# Reading the interface between a minibinder and a DUF1801 protein

Our starting design is a helical minibinder of 65 residues that rests its second and third helices against a DUF1801 domain-containing protein from Bacteroidota.

Target sequence: MKQVDAYFQQLTEPNKSCLLALQSIILQQDPDVTAEWKYAMPMYCYKGKMFCFIRVDSKSQLPYIGMVEGKRLNYPGLEQGDRARMKIMTFDPGADLPADVLHEMLNEALDFYRKGIIKIEKEKLNQHTRRAGKR

Starting design: MSEKFPPDMPVAEQKKRVLEAIKKGKTPKEKGEILSEFFKKNGLPPNIVEVLDAVFDELEKEENQ

Predicted structure:
Amino acid sequence: MKQVDAYFQQLTEPNKSCLLALQSIILQQDPDVTAEWKYAMPMYCYKGKMFCFIRVDSKSQLPYIGMVEGKRLNYPGLEQGDRARMKIMTFDPGADLPADVLHEMLNEALDFYRKGIIKIEKEKLNQHTRRAGKR
Amino acid sequence: MSEKFPPDMPVAEQKKRVLEAIKKGKTPKEKGEILSEFFKKNGLPPNIVEVLDAVFDELEKEENQ
């Protein structure tokens, strides 16, 4: 069992269903998006370059998405706080996810990578193909 | 009870401990691998997003060299 799958299986409802739905939305954005296990959490990568992650916050016990290049994004509920770059959006796991907002945000974020604003190293591009096949 | 990251540890100290731990890595890839093992062994800091924010800044500087 992959560590990402084990992470979801140990969650309780309603957080489990919420994070699984978030993963589905993220993976639907682009065929080059992969779910990886990095830094003890589900990390989503575009051609091997990390762009977002999801977790249940240990203090609030609420599910959230973290955007690695969040400073480049402005969306309702996406907060920077004291961070220099990353932003988070926290969800009520008992409510429907804001799928249209998430689609727009995730697609805009991926465009930074597609257009080369966020550089993807040649070595990571080669390794991305190999790692995606091993999941 | 001994925890690697006490719940009330200041964010600056959490960042410092993690950045010190990854100094052993010579490359961003090695630092990332060290960080993953560090978190697996020691648990996540209570302010994980702020810590990752600081780590990613460090990794990005080295990738842009």

Binder helix 2 meets target Tyr39. Along helix 3, Ile48, Val49, Leu52 and Phe56 cover a largely hydrophobic surface, while Asp53 hydrogen-bonds to the backbone of the target loop at Ala84, Arg85 and Met86. Every structure and every change in binding here is computed rather than measured. We compare each binder mutant with the best design so far, called the reference.

## Gly32Ala

Q: Gly32 in helix 2 only grazes target Tyr39. Is Gly32Ala enhancing, neutral or detrimental for affinity?

A: Neutral, by prediction. Alanine also just brushes Tyr39, so its methyl group seems to add little. We keep the starting design.

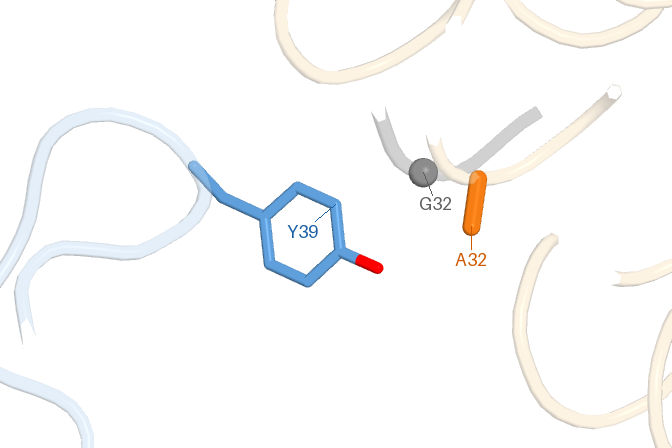
Gly32Ala beside target Tyr39, with the old side chain gray, the new one orange and target residues blue. Only one of the repeated predictions is pictured each time, with dashes for its possible hydrogen bonds; only those that persist from model to model count as bonds in the text.

## Asp53Glu

Q: Asp53 lies against target Arg83, Ala84 and Met86 and bonds to that loop's backbone. What happens to binding with Asp53Glu?

A: Predicted binding increases, and this becomes the reference. Glutamate keeps the hydrogen bonds and also packs against target Arg85, though binder Leu52 loses target Met86. The longer side chain may fit the loop better in this setting.

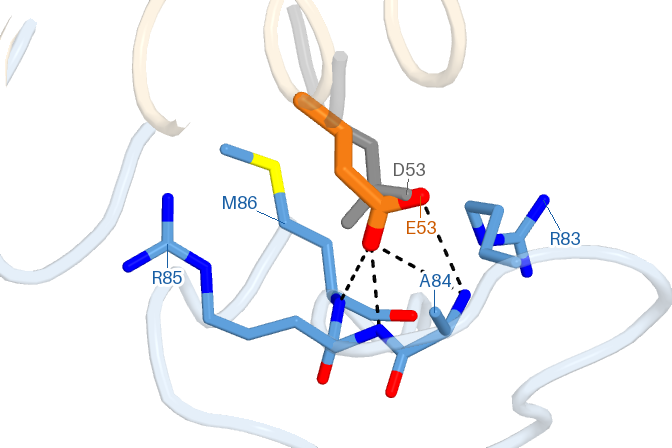
Asp53Glu with target Arg83, Ala84, Arg85 and Met86.

## Phe56Tyr

Q: Phe56 in helix 3 touches target Tyr39, Met50, Val68 and Met86. Would Phe56Tyr strengthen binding?

A: Yes, modelled binding strengthens, and we carry the mutation forward. Tyrosine keeps all those partners except Tyr39. Binder Leu44 gains target Ala40, binder Leu52 gains target Met43 and Met86, and binder Glu60 leaves both a repulsion with target Glu69 and a salt bridge with Arg85. The benefit may come from this wider resettling.

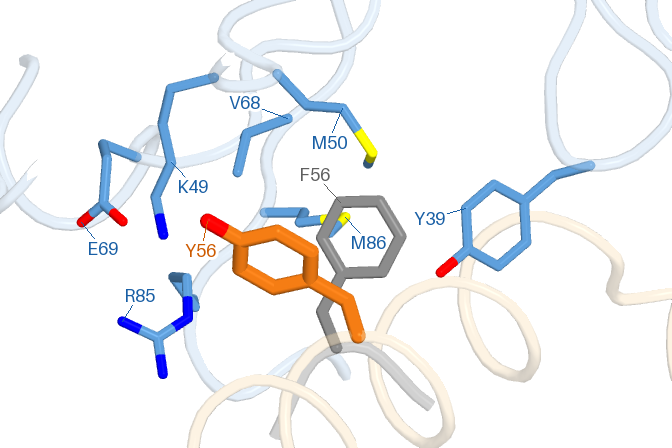
Phe56Tyr among target residues including Tyr39, Met50, Val68 and Met86.

## Glu53Asp

Q: Glu53 holds the target backbone from Ala84 to Met86. With binder Tyr56 present, how would you classify the reversal, Glu53Asp?

A: Neutral for predicted affinity, so Glu53 stays. Aspartate makes the same loop contacts, while others come and go elsewhere. Either carboxylate apparently serves in this background, as both can accept hydrogen bonds from backbone NH groups.

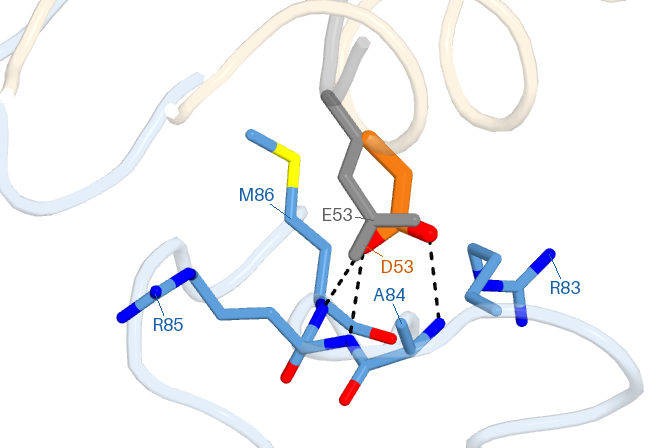
Glu53Asp beside the target loop from Arg83 to Met86.

## Glu60Lys

Q: Glu60 in helix 3 forms a salt bridge with target Lys49 but lies near the like-charged target Glu121. What does Glu60Lys do to binding?

A: Computed binding decreases, and we keep glutamate. Lysine loses the bridge and sits near target Arg85. A positive charge is probably unwelcome near these basic residues.

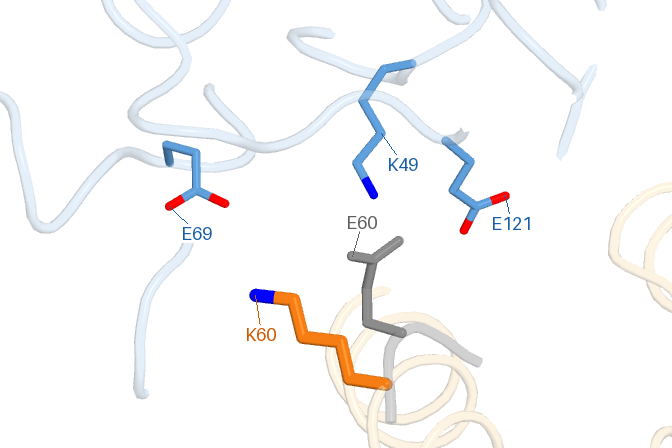
Glu60Lys with target Lys49, Glu69 and Glu121.

## Gly32Ala, Ser36Glu and Asp57Glu

Q: Gly32 and Ser36 in helix 2 have no lasting target contact in the reference, while Asp57 in helix 3 pairs with target Arg85. Would Gly32Ala, Ser36Glu and Asp57Glu together tighten binding?

A: Yes, binding is predicted to tighten, giving a new reference. Ala32 and Glu36 find no stable partner, and Glu57 keeps the salt bridge. New bridges join binder Glu60 to target Arg85 and binder Glu63 to target Lys124. Better charge pairing may explain the gain, but we cannot credit any one mutation.

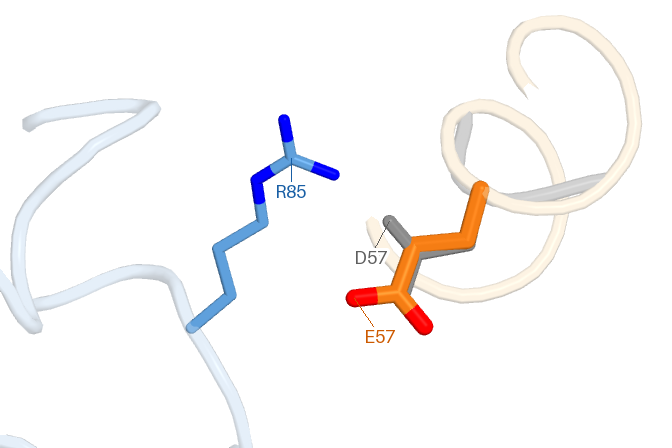
Asp57Glu beside target Arg85.

## Glu36Pro, Glu53Arg and Glu60Arg

Q: Glu36 has no regular partner, Glu53 grips the target loop's backbone, and Glu60 bridges target Lys49 and Arg85. How would you classify Glu36Pro, Glu53Arg and Glu60Arg combined?

A: Strongly detrimental in the prediction, so the reference stands. No reliable bound arrangement emerges, leaving us to reason from chemistry. Proline may disturb helix 2, and both arginines bring positive charge toward a basic patch.

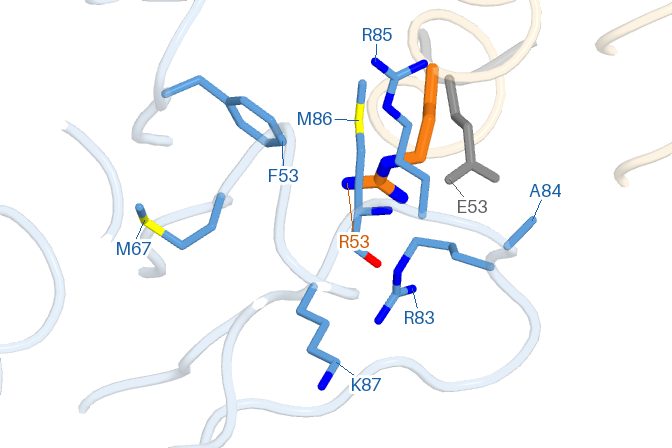
Glu53Arg, overlaid on the reference's pose, with target Phe53, Met67 and Arg83 through Lys87.

## Leu35Asn, Pro46Tyr and Val55Pro

Q: Leu35 in helix 2 and Val55 in helix 3 rest against target Tyr39, and Pro46, in a binder loop, skims target Ser58. What happens with Leu35Asn, Pro46Tyr and Val55Pro?

A: Expected binding falls sharply, and none is kept. The mutant cannot be placed on the target with confidence. Lost hydrophobic packing, an altered loop and a proline within helix 3 could each contribute.

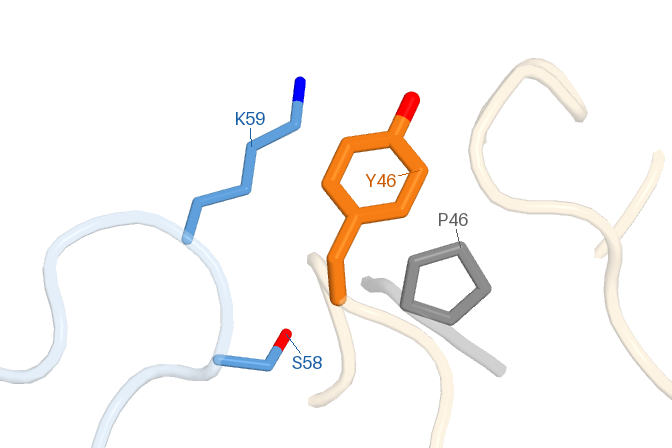
Pro46Tyr with target Ser58 and Lys59.

## Ile48Pro

Q: Ile48, early in helix 3, leans on target Met41. If the binder carried Ile48Pro, would it bind more strongly?

A: No, it is predicted to bind more weakly, so isoleucine stays. Proline gives up Met41 and scarcely reaches target Tyr64, while binder Glu60 loses its bridge to target Arg85. The missing hydrophobic contact is a plausible cause, perhaps along with backbone strain.

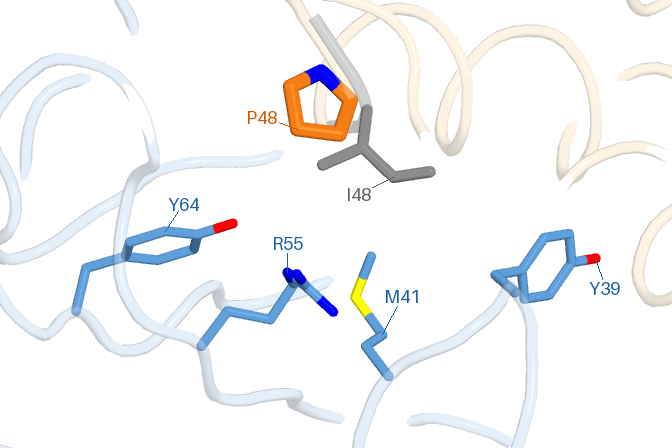
Ile48Pro with target Tyr39, Met41, Arg55 and Tyr64.

## Ala21Leu, Glu53Asp and Glu63Leu

Q: Ala21 in helix 1 has no consistent target contact, and Glu53 holds the target loop. Glu63, late in helix 3, bridges target Lys124 but presses against the negative target Glu121. Are Ala21Leu, Glu53Asp and Glu63Leu together enhancing, neutral or detrimental?

A: Enhancing, as modelled, and all three enter the reference. Leu21 gains no partner, Asp53 keeps the backbone bonds, and Leu63 touches target Glu121 without charge repulsion. Binder Glu36 now packs against target Lys38 and Tyr39, and binder Tyr56 hydrogen-bonds to target Glu69. Relief of the repulsion may help, though this mutant does not isolate it.

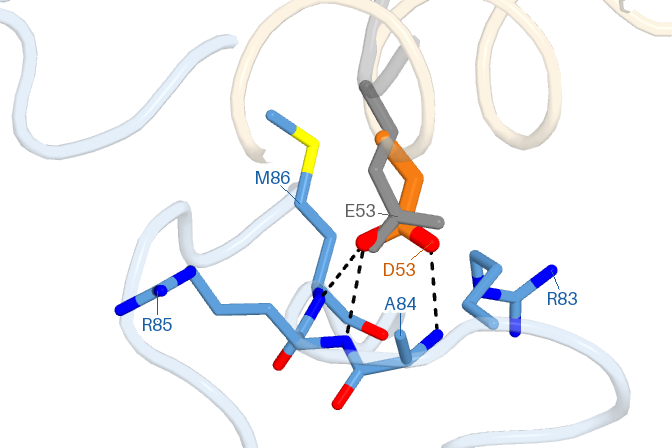
Glu53Asp with target Arg83, Ala84, Arg85 and Met86.

## Glu36Arg, Val49Ile and Leu63Trp

Q: Glu36 touches target Lys38 and bonds to the backbone of target Tyr39. In helix 3, Val49 nestles against target Phe53, Tyr64 and Ile88, and Leu63 against target Glu121. Would Glu36Arg, Val49Ile and Leu63Trp strengthen binding?

A: No, predicted binding is far weaker, and we keep the reference. Arg36 loses the backbone bond and brings positive charge beside target Lys38. Ile49 keeps the same partners, Trp63 adds a hydrogen bond to target Glu121, and binder Leu52 loses target Met41. Repulsion or crowding may be responsible, but their shares are unknown.

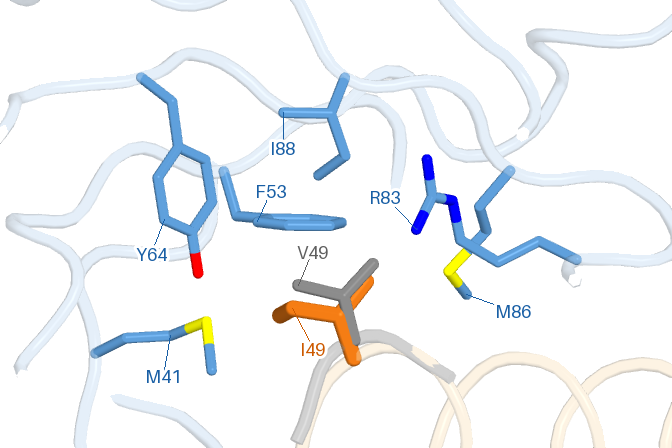
Val49Ile among target residues including Phe53, Tyr64 and Ile88.

## Ala32Tyr

Q: Ala32 makes only glancing contact with target Tyr39. Suppose we introduce Ala32Tyr: what happens to binding?

A: It decreases in the prediction, so alanine remains. Tyrosine reaches target Met50, but packing is lost between binder Leu52 and target Met41, and between binder Glu57 and target Arg85. The bulky ring may nudge helix 3 out of place.

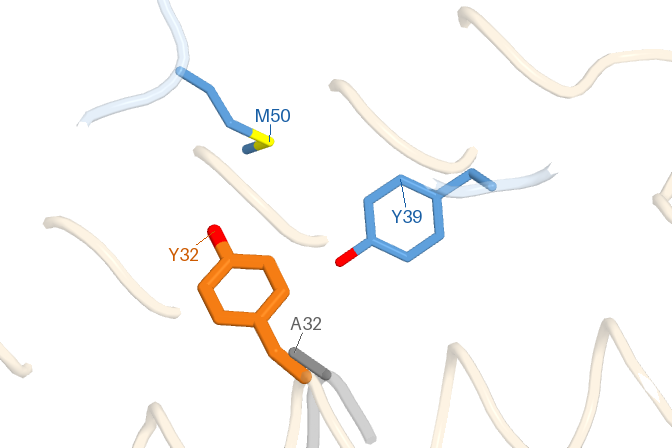
Ala32Tyr with target Tyr39 and Met50.

## Glu36Asp, Leu44Val and Glu60Trp

Q: Glu36 contacts target Lys38 and Tyr39, Leu44 in the binder loop covers target Ala40, and Glu60 pairs with target Lys49 near Glu121. How would you classify Glu36Asp, Leu44Val and Glu60Trp together?

A: Neutral for computed affinity, and the reference is unchanged. Asp36 keeps the backbone bond to Tyr39, Val44 only brushes the target, and Trp60 trades its predecessor's charge interactions for packing against target Arg85. Binder Lys40 gains target Trp37 and Ala40. Gains and losses may cancel.

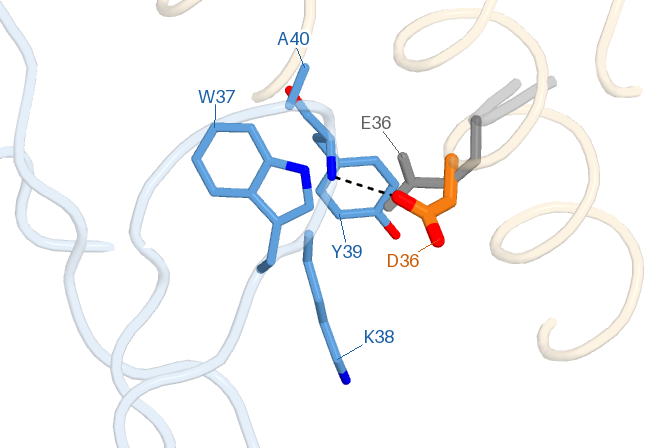
Glu36Asp with target Trp37, Lys38, Tyr39 and Ala40.

## Asp53Phe

Q: Asp53 hydrogen-bonds to the backbone of target Ala84, Arg85 and Met86. Would Asp53Phe make binding stronger?

A: No, modelled binding becomes far weaker, with no dependable placement of the binder, and aspartate stays. Phenylalanine cannot make those hydrogen bonds and probably crowds the loop. As a single mutation, it points directly to this position as an anchor.

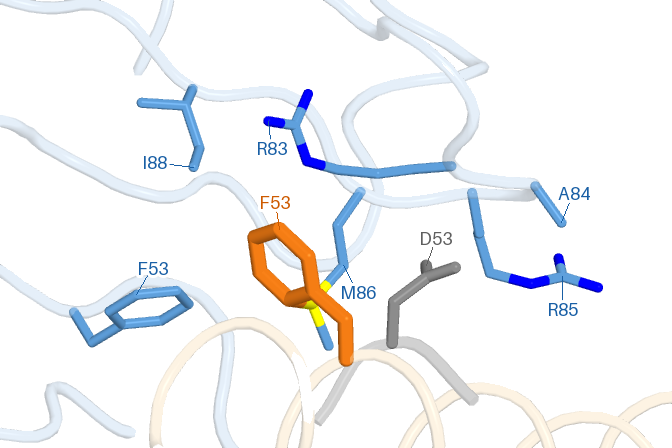
Asp53Phe in the binder, with target Phe53, Arg83 through Met86, and Ile88.

## Ala32Ser

Q: Ala32 lightly touches target Tyr39. What becomes of binding with Ala32Ser?

A: Predicted binding stays put, and so does the reference. Serine hydrogen-bonds to target Lys38 and Tyr39, but those bonds may merely replace bonds to water.

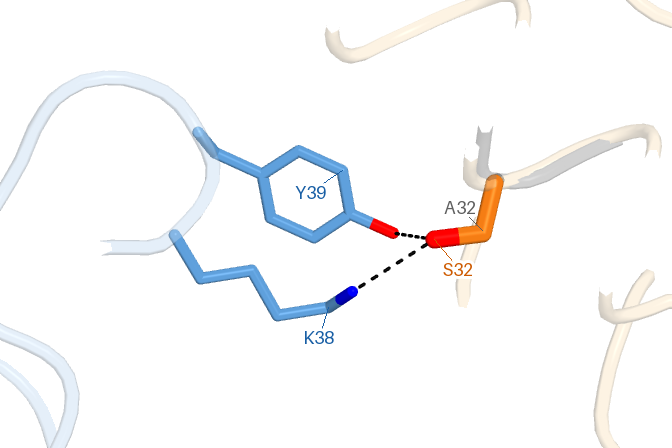
Ala32Ser with target Lys38 and Tyr39.

## Glu57Asp

Q: Glu57 lies against target Ala84 and Arg85, forming a salt bridge with the latter. Is Glu57Asp enhancing, neutral or detrimental?

A: Neutral, by prediction, and glutamate is retained. Aspartate loses the packing but keeps the bridge, suggesting that the extra length matters little here.

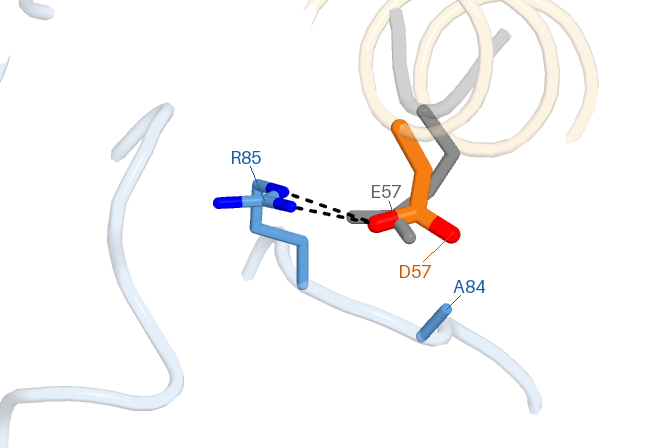
Glu57Asp with target Ala84 and Arg85.

## The final design and what the target wants

The best design is the reference produced by Ala21Leu, Glu53Asp and Glu63Leu. Relative to the start it carries Ala21Leu, Gly32Ala, Ser36Glu, Phe56Tyr, Asp57Glu and Glu63Leu, with position 53 back at aspartate. Its predicted binding is far better than the starting design's, and its interface is modelled with confidence.

Final design: MSEKFPPDMPVAEQKKRVLELIKKGKTPKEKAEILEEFFKKNGLPPNIVEVLDAVYEELEKELNQ

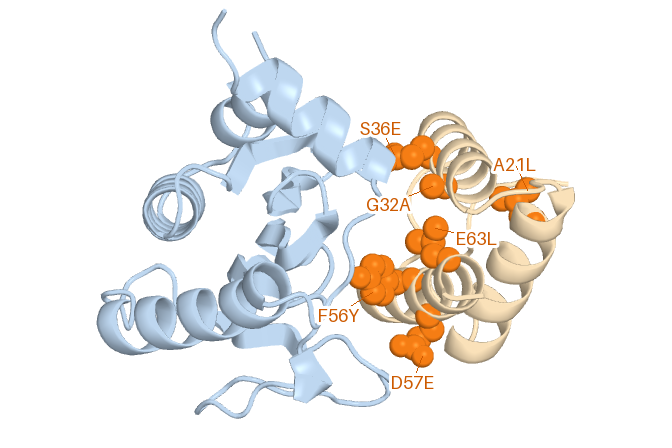
The final complex, with the target pale blue, the binder pale orange and side chains that differ from the start as orange spheres.

The predictions favor a carboxylate at binder position 53, either aspartate or glutamate, facing the target backbone from Ala84 to Met86. Around it they favor a hydrophobic face on helix 3, with Val49 against target Phe53, Tyr64 and Ile88, and Leu52 against target Tyr39, Met41 and Met86. At binder position 56 they prefer tyrosine, which covers target Met50 and Val68 and can bond to Glu69. Binder Leu35, Glu36 and Phe39 gather around target Tyr39.

The favored design also sets binder Glu50, Glu57 and Glu60 opposite target Arg83, Arg85 and Lys49, and an uncharged Leu63 beside target Glu121. Binder position 32 does best with a small side chain.

The predictions argue against an aromatic ring at binder position 32 or 53, lysine at 60 and proline at 48. Less directly, since the evidence comes from combined mutations, they also discourage other prolines within the contacting helices and arginines facing the target's basic residues.